# Reading an antibody interface on a Vibrionaceae ABM domain

The target is an ABM domain-containing protein from Vibrionaceae. The site is a largely helical surface near its C-terminus that runs into a strand, and the binder is an antibody Fv. Every structure and outcome here is computed, and none comes from a binding experiment.

Target sequence: MENVIEIVQFKLKEGTDTAQFLADSEATLSFITKSEGFLYRSLSLNEETLQWTDVTYWKTMENAKAAFDDFMKHEQAQQMVSHIEENSVVMSHGVVKMDAMSKCT

Starting antibody: VH: QVQLVQSGAEVKKPGASVKVSCKAFGYTFTLYHIHWVRQAPGQGLEWVGWIDPKSGETNYAQKFQGRVTMTRDTSISTAYMELSRLRSDDTAVYYCARKLLLLWVLDIWGQGTMVTVSS VL: DIQMTQSPSSVSASVGDRVTIACRASESVRNFLNWYQQRPGKAPQLLIYAVDNLASGVPSRFSGSGSGTDFTLTINSLQPEDFATYYCQQYQNGGITFGGGTKLEIK

This is the structural model for those sequences.
């Protein structure tokens, strides 16, 4: 069974406190990391365009779909998402064909 | 339990105004937009607008601009919709519903409030 | 504004039948497409969200499919409690658009 990525790209509402958005995003780790099939998550910012990218890795597409549904029902997730300009959101999935991780201790 | 409870039925004359309330229970009221949707007898669903209870920001369907006002009182977790200059074709059941962010879906609906406009 | 067209506007079917209801958007759907069930005299209830995900408590005889502009709701093995009107729904530019509804009558 091939791993899947979920990519969500967005911009924040004008005037958003970035530190608060990051704190609210970190709060969602308390449940998303326990979701069946969770492998990895990164949240990044392109400082030139102000576009954010939230990438998560899942064992299966079914895991990713179930996790997204469950994630969006948590009030902590609604708090994180409340900072996001809703019309800027683009979401997609990819099937992982190759991956690598540096060896760290 | 999560629910939305609306005020009772109203009978109004043309030209009057009506204000419908929608009280939220069992969830954090300010985290979700409240949408208003109406349904004339025997007809389909018609979107009226939404309010963001946190900021008070609103967005109204073009058809209702100038006649509808949506407000809220966060201290009692209640949203309101006021429709003015009522006409007979405003006779409908008015629903409030909670919107989930990013799913773009209305997951919890109130029971509806019948507003009858007759001369 | 996106126009949402449902077909058929009504359908009569027997218990045990398979029924398919179509929803077509005038433009490709940017957001998820959702389905609601409304029983006579009741508020609408969420049935399917994000095209093909069943809401909590919805029986497995319901399913959704589609992409782009064309979406379907399917009921396998129709039951008497499925007598209702069904609406598709899309969100765009800060507002919601519903289909015109499909009334399902049980013979």
């Amino acid at each position: 069974m091939e791993n899947v990525i979920e990519i969500v790209q967005f911009k924040l509402k004008e005037g958003t406190d970035t530190a608060q958005f990051l704190a609210d995003s970190e709060a969602t780790l308390s449940f998303i990391t326990k979701s069946e099939g969770f492998l990895y998550r990164s949240l990044s910012l392109n400082e030139e365009t102000l576009q954010w990218t939230d990438v998560t890795y899942w064992k299966t597409m079914e895991n990713a779909k179930a996790a997204f549904d469950d994630f969006m029902k948590h009030e902590q997730a609604q708090q994180m998402v409340s900072h996001i300009e809703e019309n800027s959101v683009v979401m997609s999935h990819g099937v992982v064909k190759m991956d690598a991780m540096s060896k760290c201790t | 339990q999560v629910q939305l409870v609306q005020s009772g039925a109203e009978v109004k004359k043309p030209g009057a105004s009506v204000k419908v309330s929608c009280k939220a229970f069992g969830y954090t009221f300010t985290l979700y937009h409240i949408h208003w949707v109406r349904q004339a007898p025997g007809q389909g669903l018609e979107w009226v607008g939404w309010i963001d209870p946190k900021s008070g920001e609103t967005n109204y369907a073009q058809k209702f601009q100038g006649r509808v006002t949506m407000t809220r009182d966060t201290s009692i977790s209640t949203a309101y919709m006021e429709l003015s200059r009522l006409r007979s074709d405003d006779t409908a059941v008015y629903y409030c519903a909670r919107k989930l962010l990013l799913l773009w879906v209305l997951d919890i609906w109130g029971q509806g409030t019948m507003v009858t406009v007759s001369s | 504004d996106i126009q949402m067209t449902q077909s058929p506007s009504s359908v009569s079917a027997s218990v045990g039948d398979r029924v398919t209801i179509a929803c077509r958007a005038s433009e490709s759907v940017r957001n998820f497409l959702n389905w609601y069930q409304q029983r006579p005299g009741k508020a609408p209830q969420l049935l399917i969200y994000a095209v093909d995900n069943l809401a909590s408590g919805v029986p497995s005889r319901f399913s959704g499919s589609g992409s782009g502009t064309d979406f379907t709701l399917t009921i396998n093995s129709l039951q008497p409690e499925d007598f209702a009107t069904y609406y598709c729904q899309q969100y765009q530019n800060g507002g919601i658009t519903f289909g015109g509804g499909t009334k399902l009558e049980i013979k």

The prefixes H: and L: mark the heavy and light chains, and residues without a prefix belong to the target. Numbering is sequential along each chain.

## 1. What does L:N53Q do?

L:N53, in CDR-L2, only grazes K65. Lengthening it to glutamine leaves the prediction about level, so the starting design remains the current lead. The new amide also just brushes K65, suggesting that extra reach adds little here.

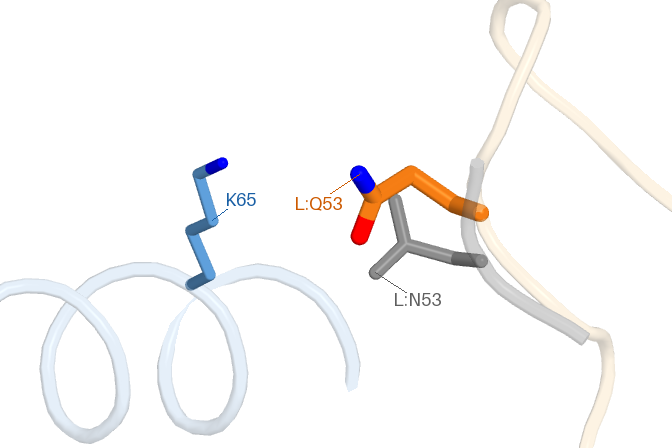
L:N53Q beside K65, with the old side chain in gray, the new one in orange and the target in blue. Only one of the repeated predictions is pictured each time, with dashes for its possible hydrogen bonds; the text goes by what most predictions agree on, which may be fewer bonds.

## 2. How does H:L31H + L:Y49R fare?

H:L31, in CDR-H1, rests against E75 and Q79, while framework residue L:Y49 touches and hydrogen-bonds to D69. The pair is strongly disfavored by the calculation. No reliable pose emerges, so contacts cannot explain the drop, and neither substitution can be blamed alone.

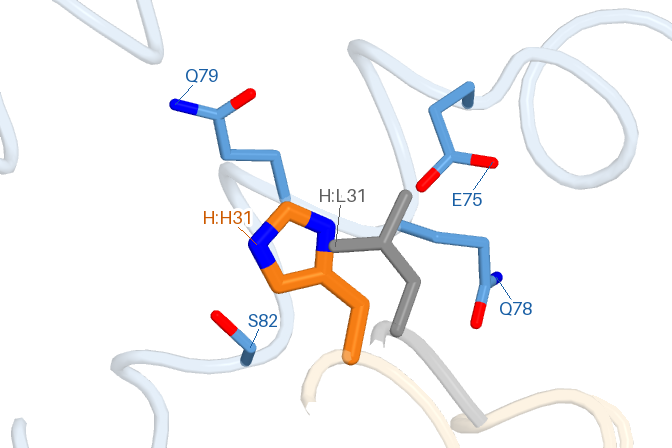
H:L31H with target residues E75, Q78, Q79 and S82.

## 3. What follows from L:R30F?

L:R30, in CDR-L1, hydrogen-bonds to the backbone of N87. With phenylalanine there, the antibody is predicted to bind worse. Its placement is uncertain, though one plausible cause is that the ring cannot donate a hydrogen bond as arginine does.

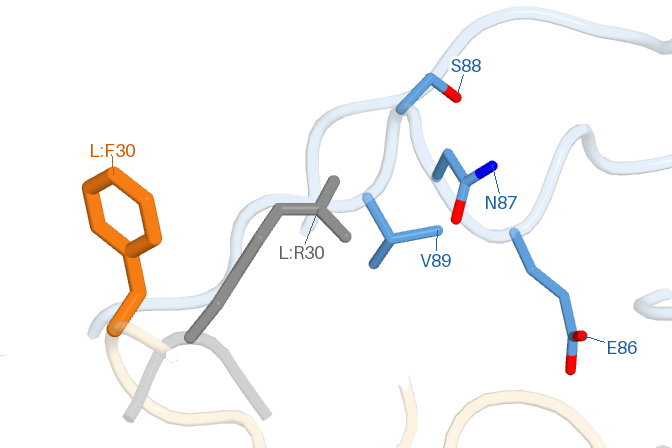
L:R30F alongside target residues E86 through V89.

## 4. Does L:F32I make a difference?

L:F32, also in CDR-L1, makes glancing contact with M91. Isoleucine comes out about even and is not kept. It has no stable partner, and H:W104 loses its contact with V89, apparently at little cost.

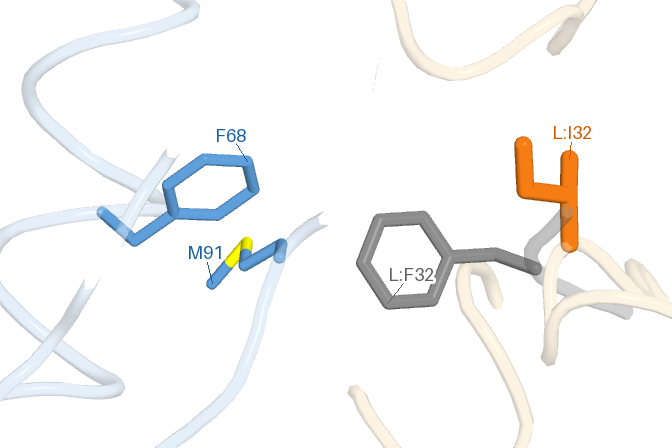
L:F32I with the target's F68 and M91.

## 5. What happens with H:L101N?

H:L101, in CDR-H3, lies against V81 and S82, and its backbone hydrogen-bonds to Q78. Asparagine comes out ahead in the prediction, and this variant becomes the current lead.

The new residue keeps those contacts and adds a side-chain hydrogen bond to Q78. Nearby, H:L31 gains contact with Q78 and H:L102 with F68, while H:W104 lets go of V89. A polar group may suit a position so close to a glutamine and a serine.

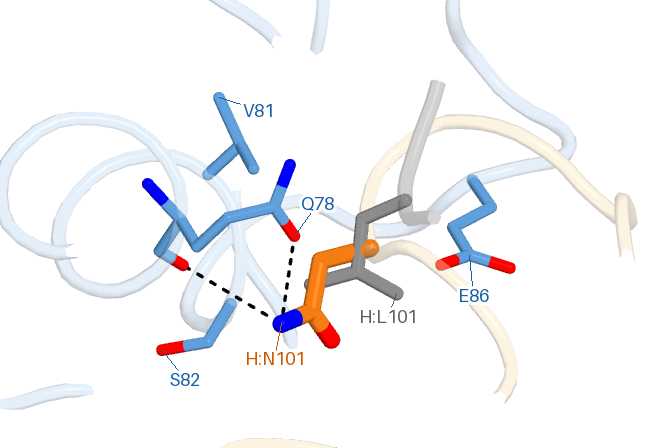
H:L101N among target residues Q78, V81, S82 and E86.

## 6. How does H:N101H compare?

The newly placed asparagine bonds to Q78 and touches V81 and S82. The calculation finds little to choose between it and histidine, so asparagine stays. Histidine trades the side-chain hydrogen bond for packing against Q78, while H:Y32 gains contact with E75 and H:L100 with Q78. The added packing may offset the missing bond.

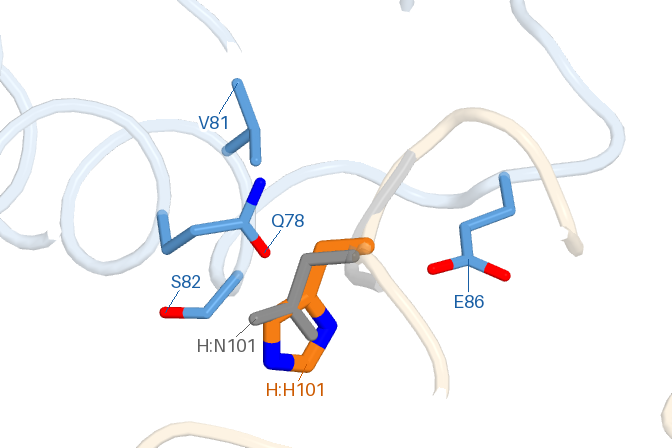
H:N101H with Q78, V81, S82 and E86 of the target.

## 7. What does H:Y27N change?

H:Y27, in CDR-H1, scarcely reaches E75. Predicted binding is about the same with asparagine, and the current lead stands. The position remains peripheral, which probably explains its tolerance. Elsewhere, H:Y32 gains a hydrogen bond to E75 and H:L102 loses contact with F68.

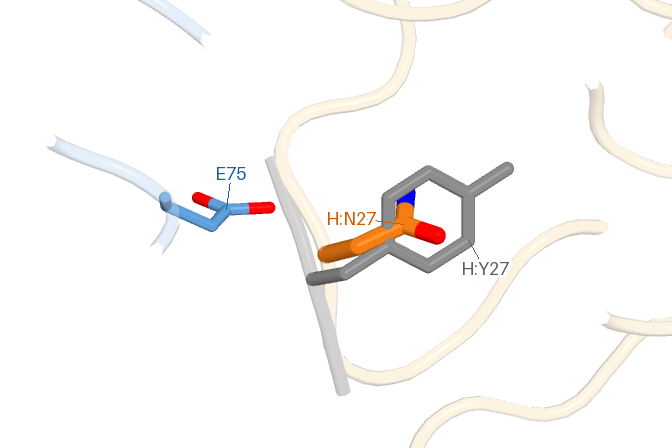
H:Y27N near the target's E75.

## 8. Where does H:Y32A land?

H:Y32, in the same loop, leans on Q78. Cutting it back to alanine is disfavored by the calculation. Alanine makes no lasting contact, and CDR-H3 changes partners: H:L100 meets K73 and Q78, H:L102 exchanges F68 for E86, and H:N101 leaves S82. The tyrosine ring may both cover Q78 and help position that neighboring loop.

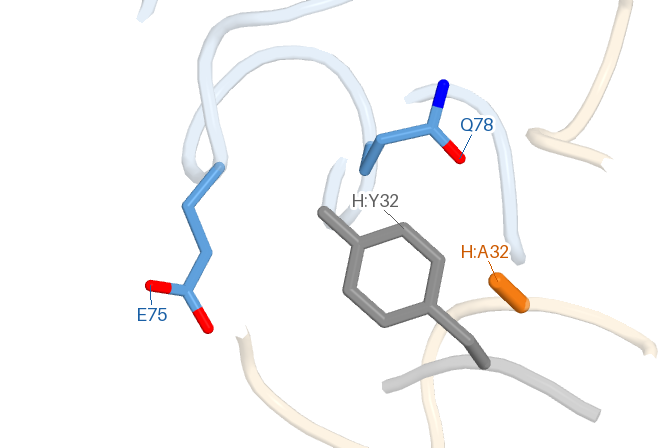
H:Y32A beside target residues E75 and Q78.

## 9. What is the effect of H:L103F?

In the current lead, H:L103 of CDR-H3 sits against M72. The phenylalanine variant is predicted to bind better and is carried forward.

The ring settles against F68 and V89, and the backbones of H:F103 and H:W104 hydrogen-bond to E86. L:F32 also meets N87, although H:N101 gives up a hydrogen bond to Q78. The larger aromatic side chain probably fills this hydrophobic patch better and seats the loop against E86.

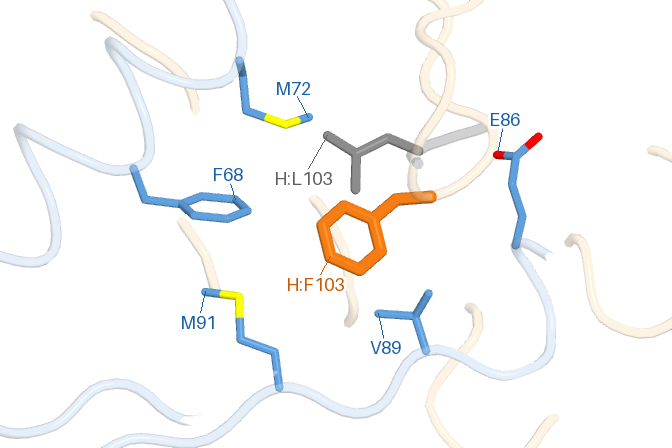
H:L103F with target residues F68, M72, E86, V89 and M91.

## 10. What comes of H:N101S?

H:N101 now touches V81 and S82 and hydrogen-bonds with Q78, including its backbone. Serine comes out far behind in the prediction. It still bonds to Q78 and touches V81, but loses S82 and the bond to the Q78 backbone. The backbone bonds from H:L102, H:F103 and H:W104 to E86 also vanish. Polarity alone seems insufficient, and serine may be too short to support the loop's shape.

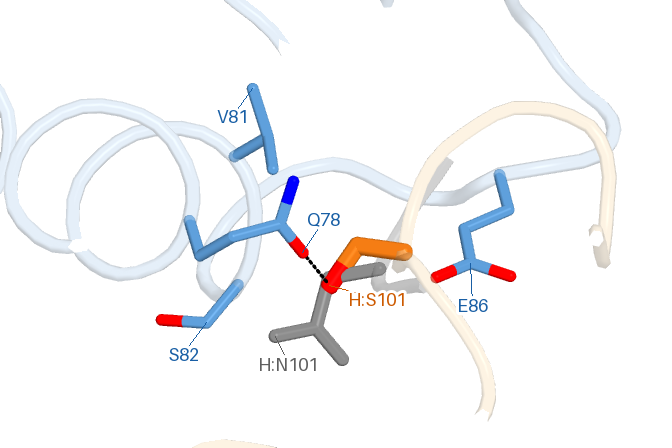
H:N101S shown with the target's Q78, V81, S82 and E86.

## 11. How does L:N31Q + L:Y91A fare?

L:N31, in CDR-L1, has no consistent target contact, while L:Y91, in CDR-L3, hydrogen-bonds through its backbone to N87. The pair is favored by the calculation, and both substitutions join the current lead.

L:Q31 lies against M91 and hydrogen-bonds to its backbone, whereas L:A91 has no stable partner. L:Y49 gains contact with M72, and the starting salt bridge between L:D52 and K65 returns. Glutamine's longer reach is a plausible explanation, but removing the bulky tyrosine could matter too, and this step cannot separate them.

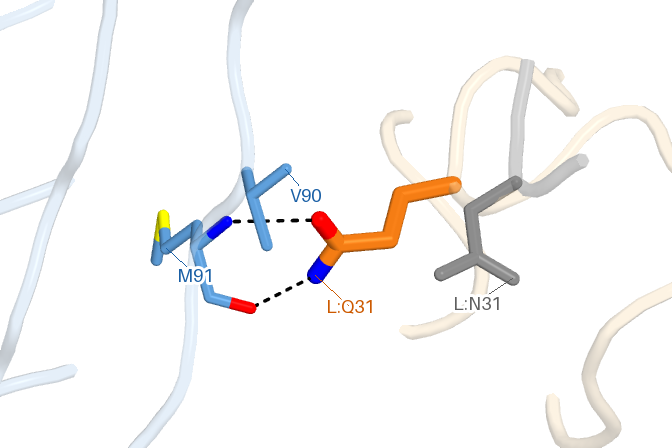
L:N31Q next to target residues V90 and M91.

## 12. What happens with H:K99N?

H:K99, at the base of CDR-H3, forms a salt bridge with E86. Asparagine is predicted to bind far worse. It makes no steady contact, and although H:N101 gains a bond to Q78, the backbone of H:L102 through H:W104 loses its bonds to E86. The lysine may help hold that glutamate where the loop can reach it.

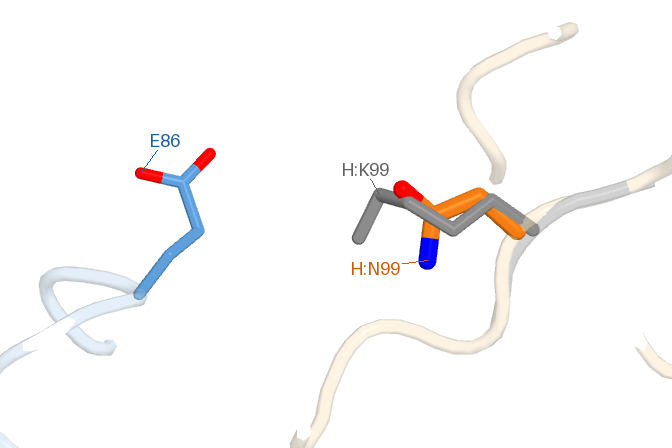
H:K99N and the target's E86.

## 13. What does H:L31K do?

H:L31 now rests across E75, Q78 and Q79. The calculation strongly disfavors lysine in its place. Despite the nearby negative charge, it only skims E75 and Q79. Leucine probably fits against the carbon portions of these polar side chains in a way that a flexible, charged residue does not.

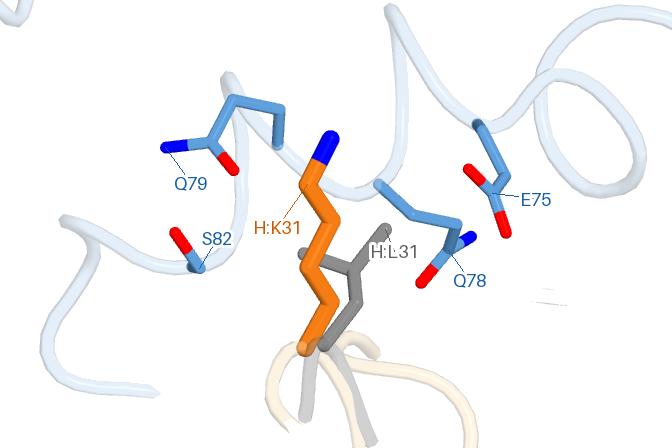
H:L31K with E75, Q78, Q79 and S82 on the target.

## 14. How does H:K99E compare?

This step puts an acid in place of the lysine that pairs with E86. It comes out behind the current lead in the prediction. Like charges now sit close together, L:F32 loses contact with E86, and H:N101 shifts a hydrogen bond from the backbone of Q78 to its side chain.

The missing salt bridge probably hurts both H:K99 variants. Charge alone cannot explain why glutamate costs less than asparagine, but here the loop's backbone bonds to E86 survive.

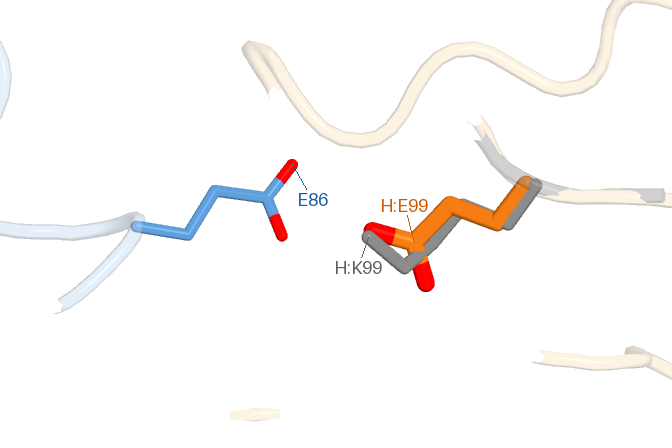
H:K99E beside target residue E86.

## 15. What follows from H:N101L + L:R30N?

H:N101 bonds with Q78 and touches V81 and S82, while L:R30 bonds to the backbone of N87. Together, the substitutions are predicted to make binding much worse.

Leucine lies against M72, A77, Q78 and V81, with a backbone-to-backbone bond to M72, and L:N30 hardly reaches N87. H:L102 gains V81 but loses its bond to E86, while H:L31 leaves Q79 and H:L100 leaves Q78. This suggests a displaced CDR-H3, though either substitution could contribute to the loss.

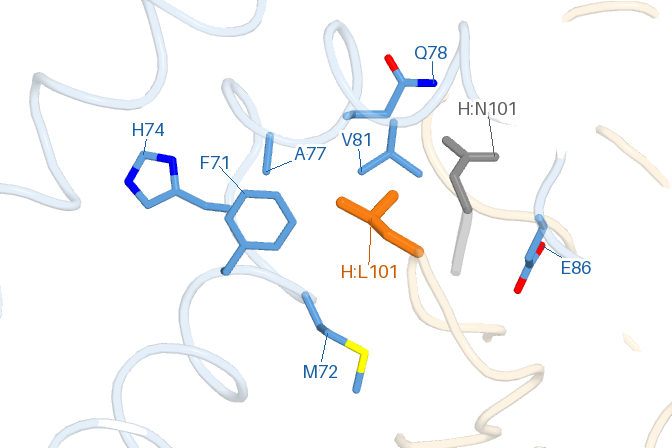
H:N101L among target residues including M72, A77, Q78 and V81.

## What does this target want from a binder?

The best design in the series comes from step 11 and carries H:L101N + H:L103F + L:N31Q + L:Y91A. It is predicted to bind far better than the start, with a confidently modelled interface.

Final antibody: VH: QVQLVQSGAEVKKPGASVKVSCKAFGYTFTLYHIHWVRQAPGQGLEWVGWIDPKSGETNYAQKFQGRVTMTRDTSISTAYMELSRLRSDDTAVYYCARKLNLFWVLDIWGQGTMVTVSS VL: DIQMTQSPSSVSASVGDRVTIACRASESVRQFLNWYQQRPGKAPQLLIYAVDNLASGVPSRFSGSGSGTDFTLTINSLQPEDFATYYCQQAQNGGITFGGGTKLEIK

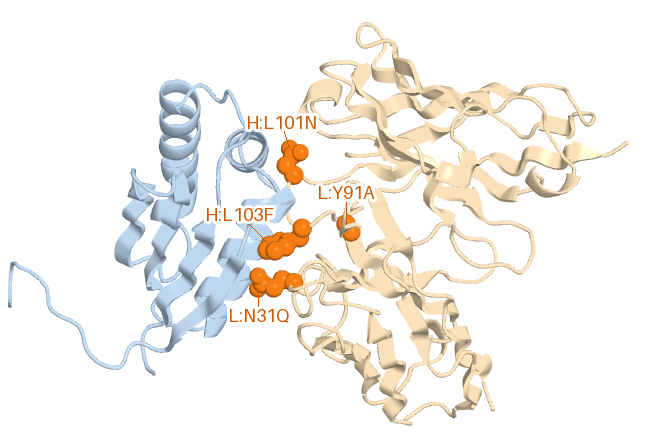
The whole final complex, with the target in pale blue, the binder in pale orange and side chains that differ from the start as orange spheres.

The predictions favor an interface organized around E86, with lysine at H:99 supplying a salt bridge and the backbone of H:102 through H:104 supplying hydrogen bonds. They prefer phenylalanine to leucine at H:103, against F68, V89 and M91. Beside Q78, they favor a medium-sized polar residue at H:101, namely asparagine, which histidine matches in an earlier background. Leucine at H:31 and tyrosine at H:32 cover the helix around E75 and Q78.

On the light chain, the predictions favor keeping arginine at L:30 for the backbone of N87. Glutamine at L:31 reaches M91, though it is tested only together with alanine at L:91. L:Y49 and L:D52 provide partners for D69 and K65, but neither is tested alone.

The calculations argue against an amide or acid at H:99, serine at H:101, lysine at H:31, alanine at H:32 and phenylalanine at L:30. The substitutions tried at H:27, L:32 and L:53, each made where contact is only marginal at that step, leave predicted binding about the same.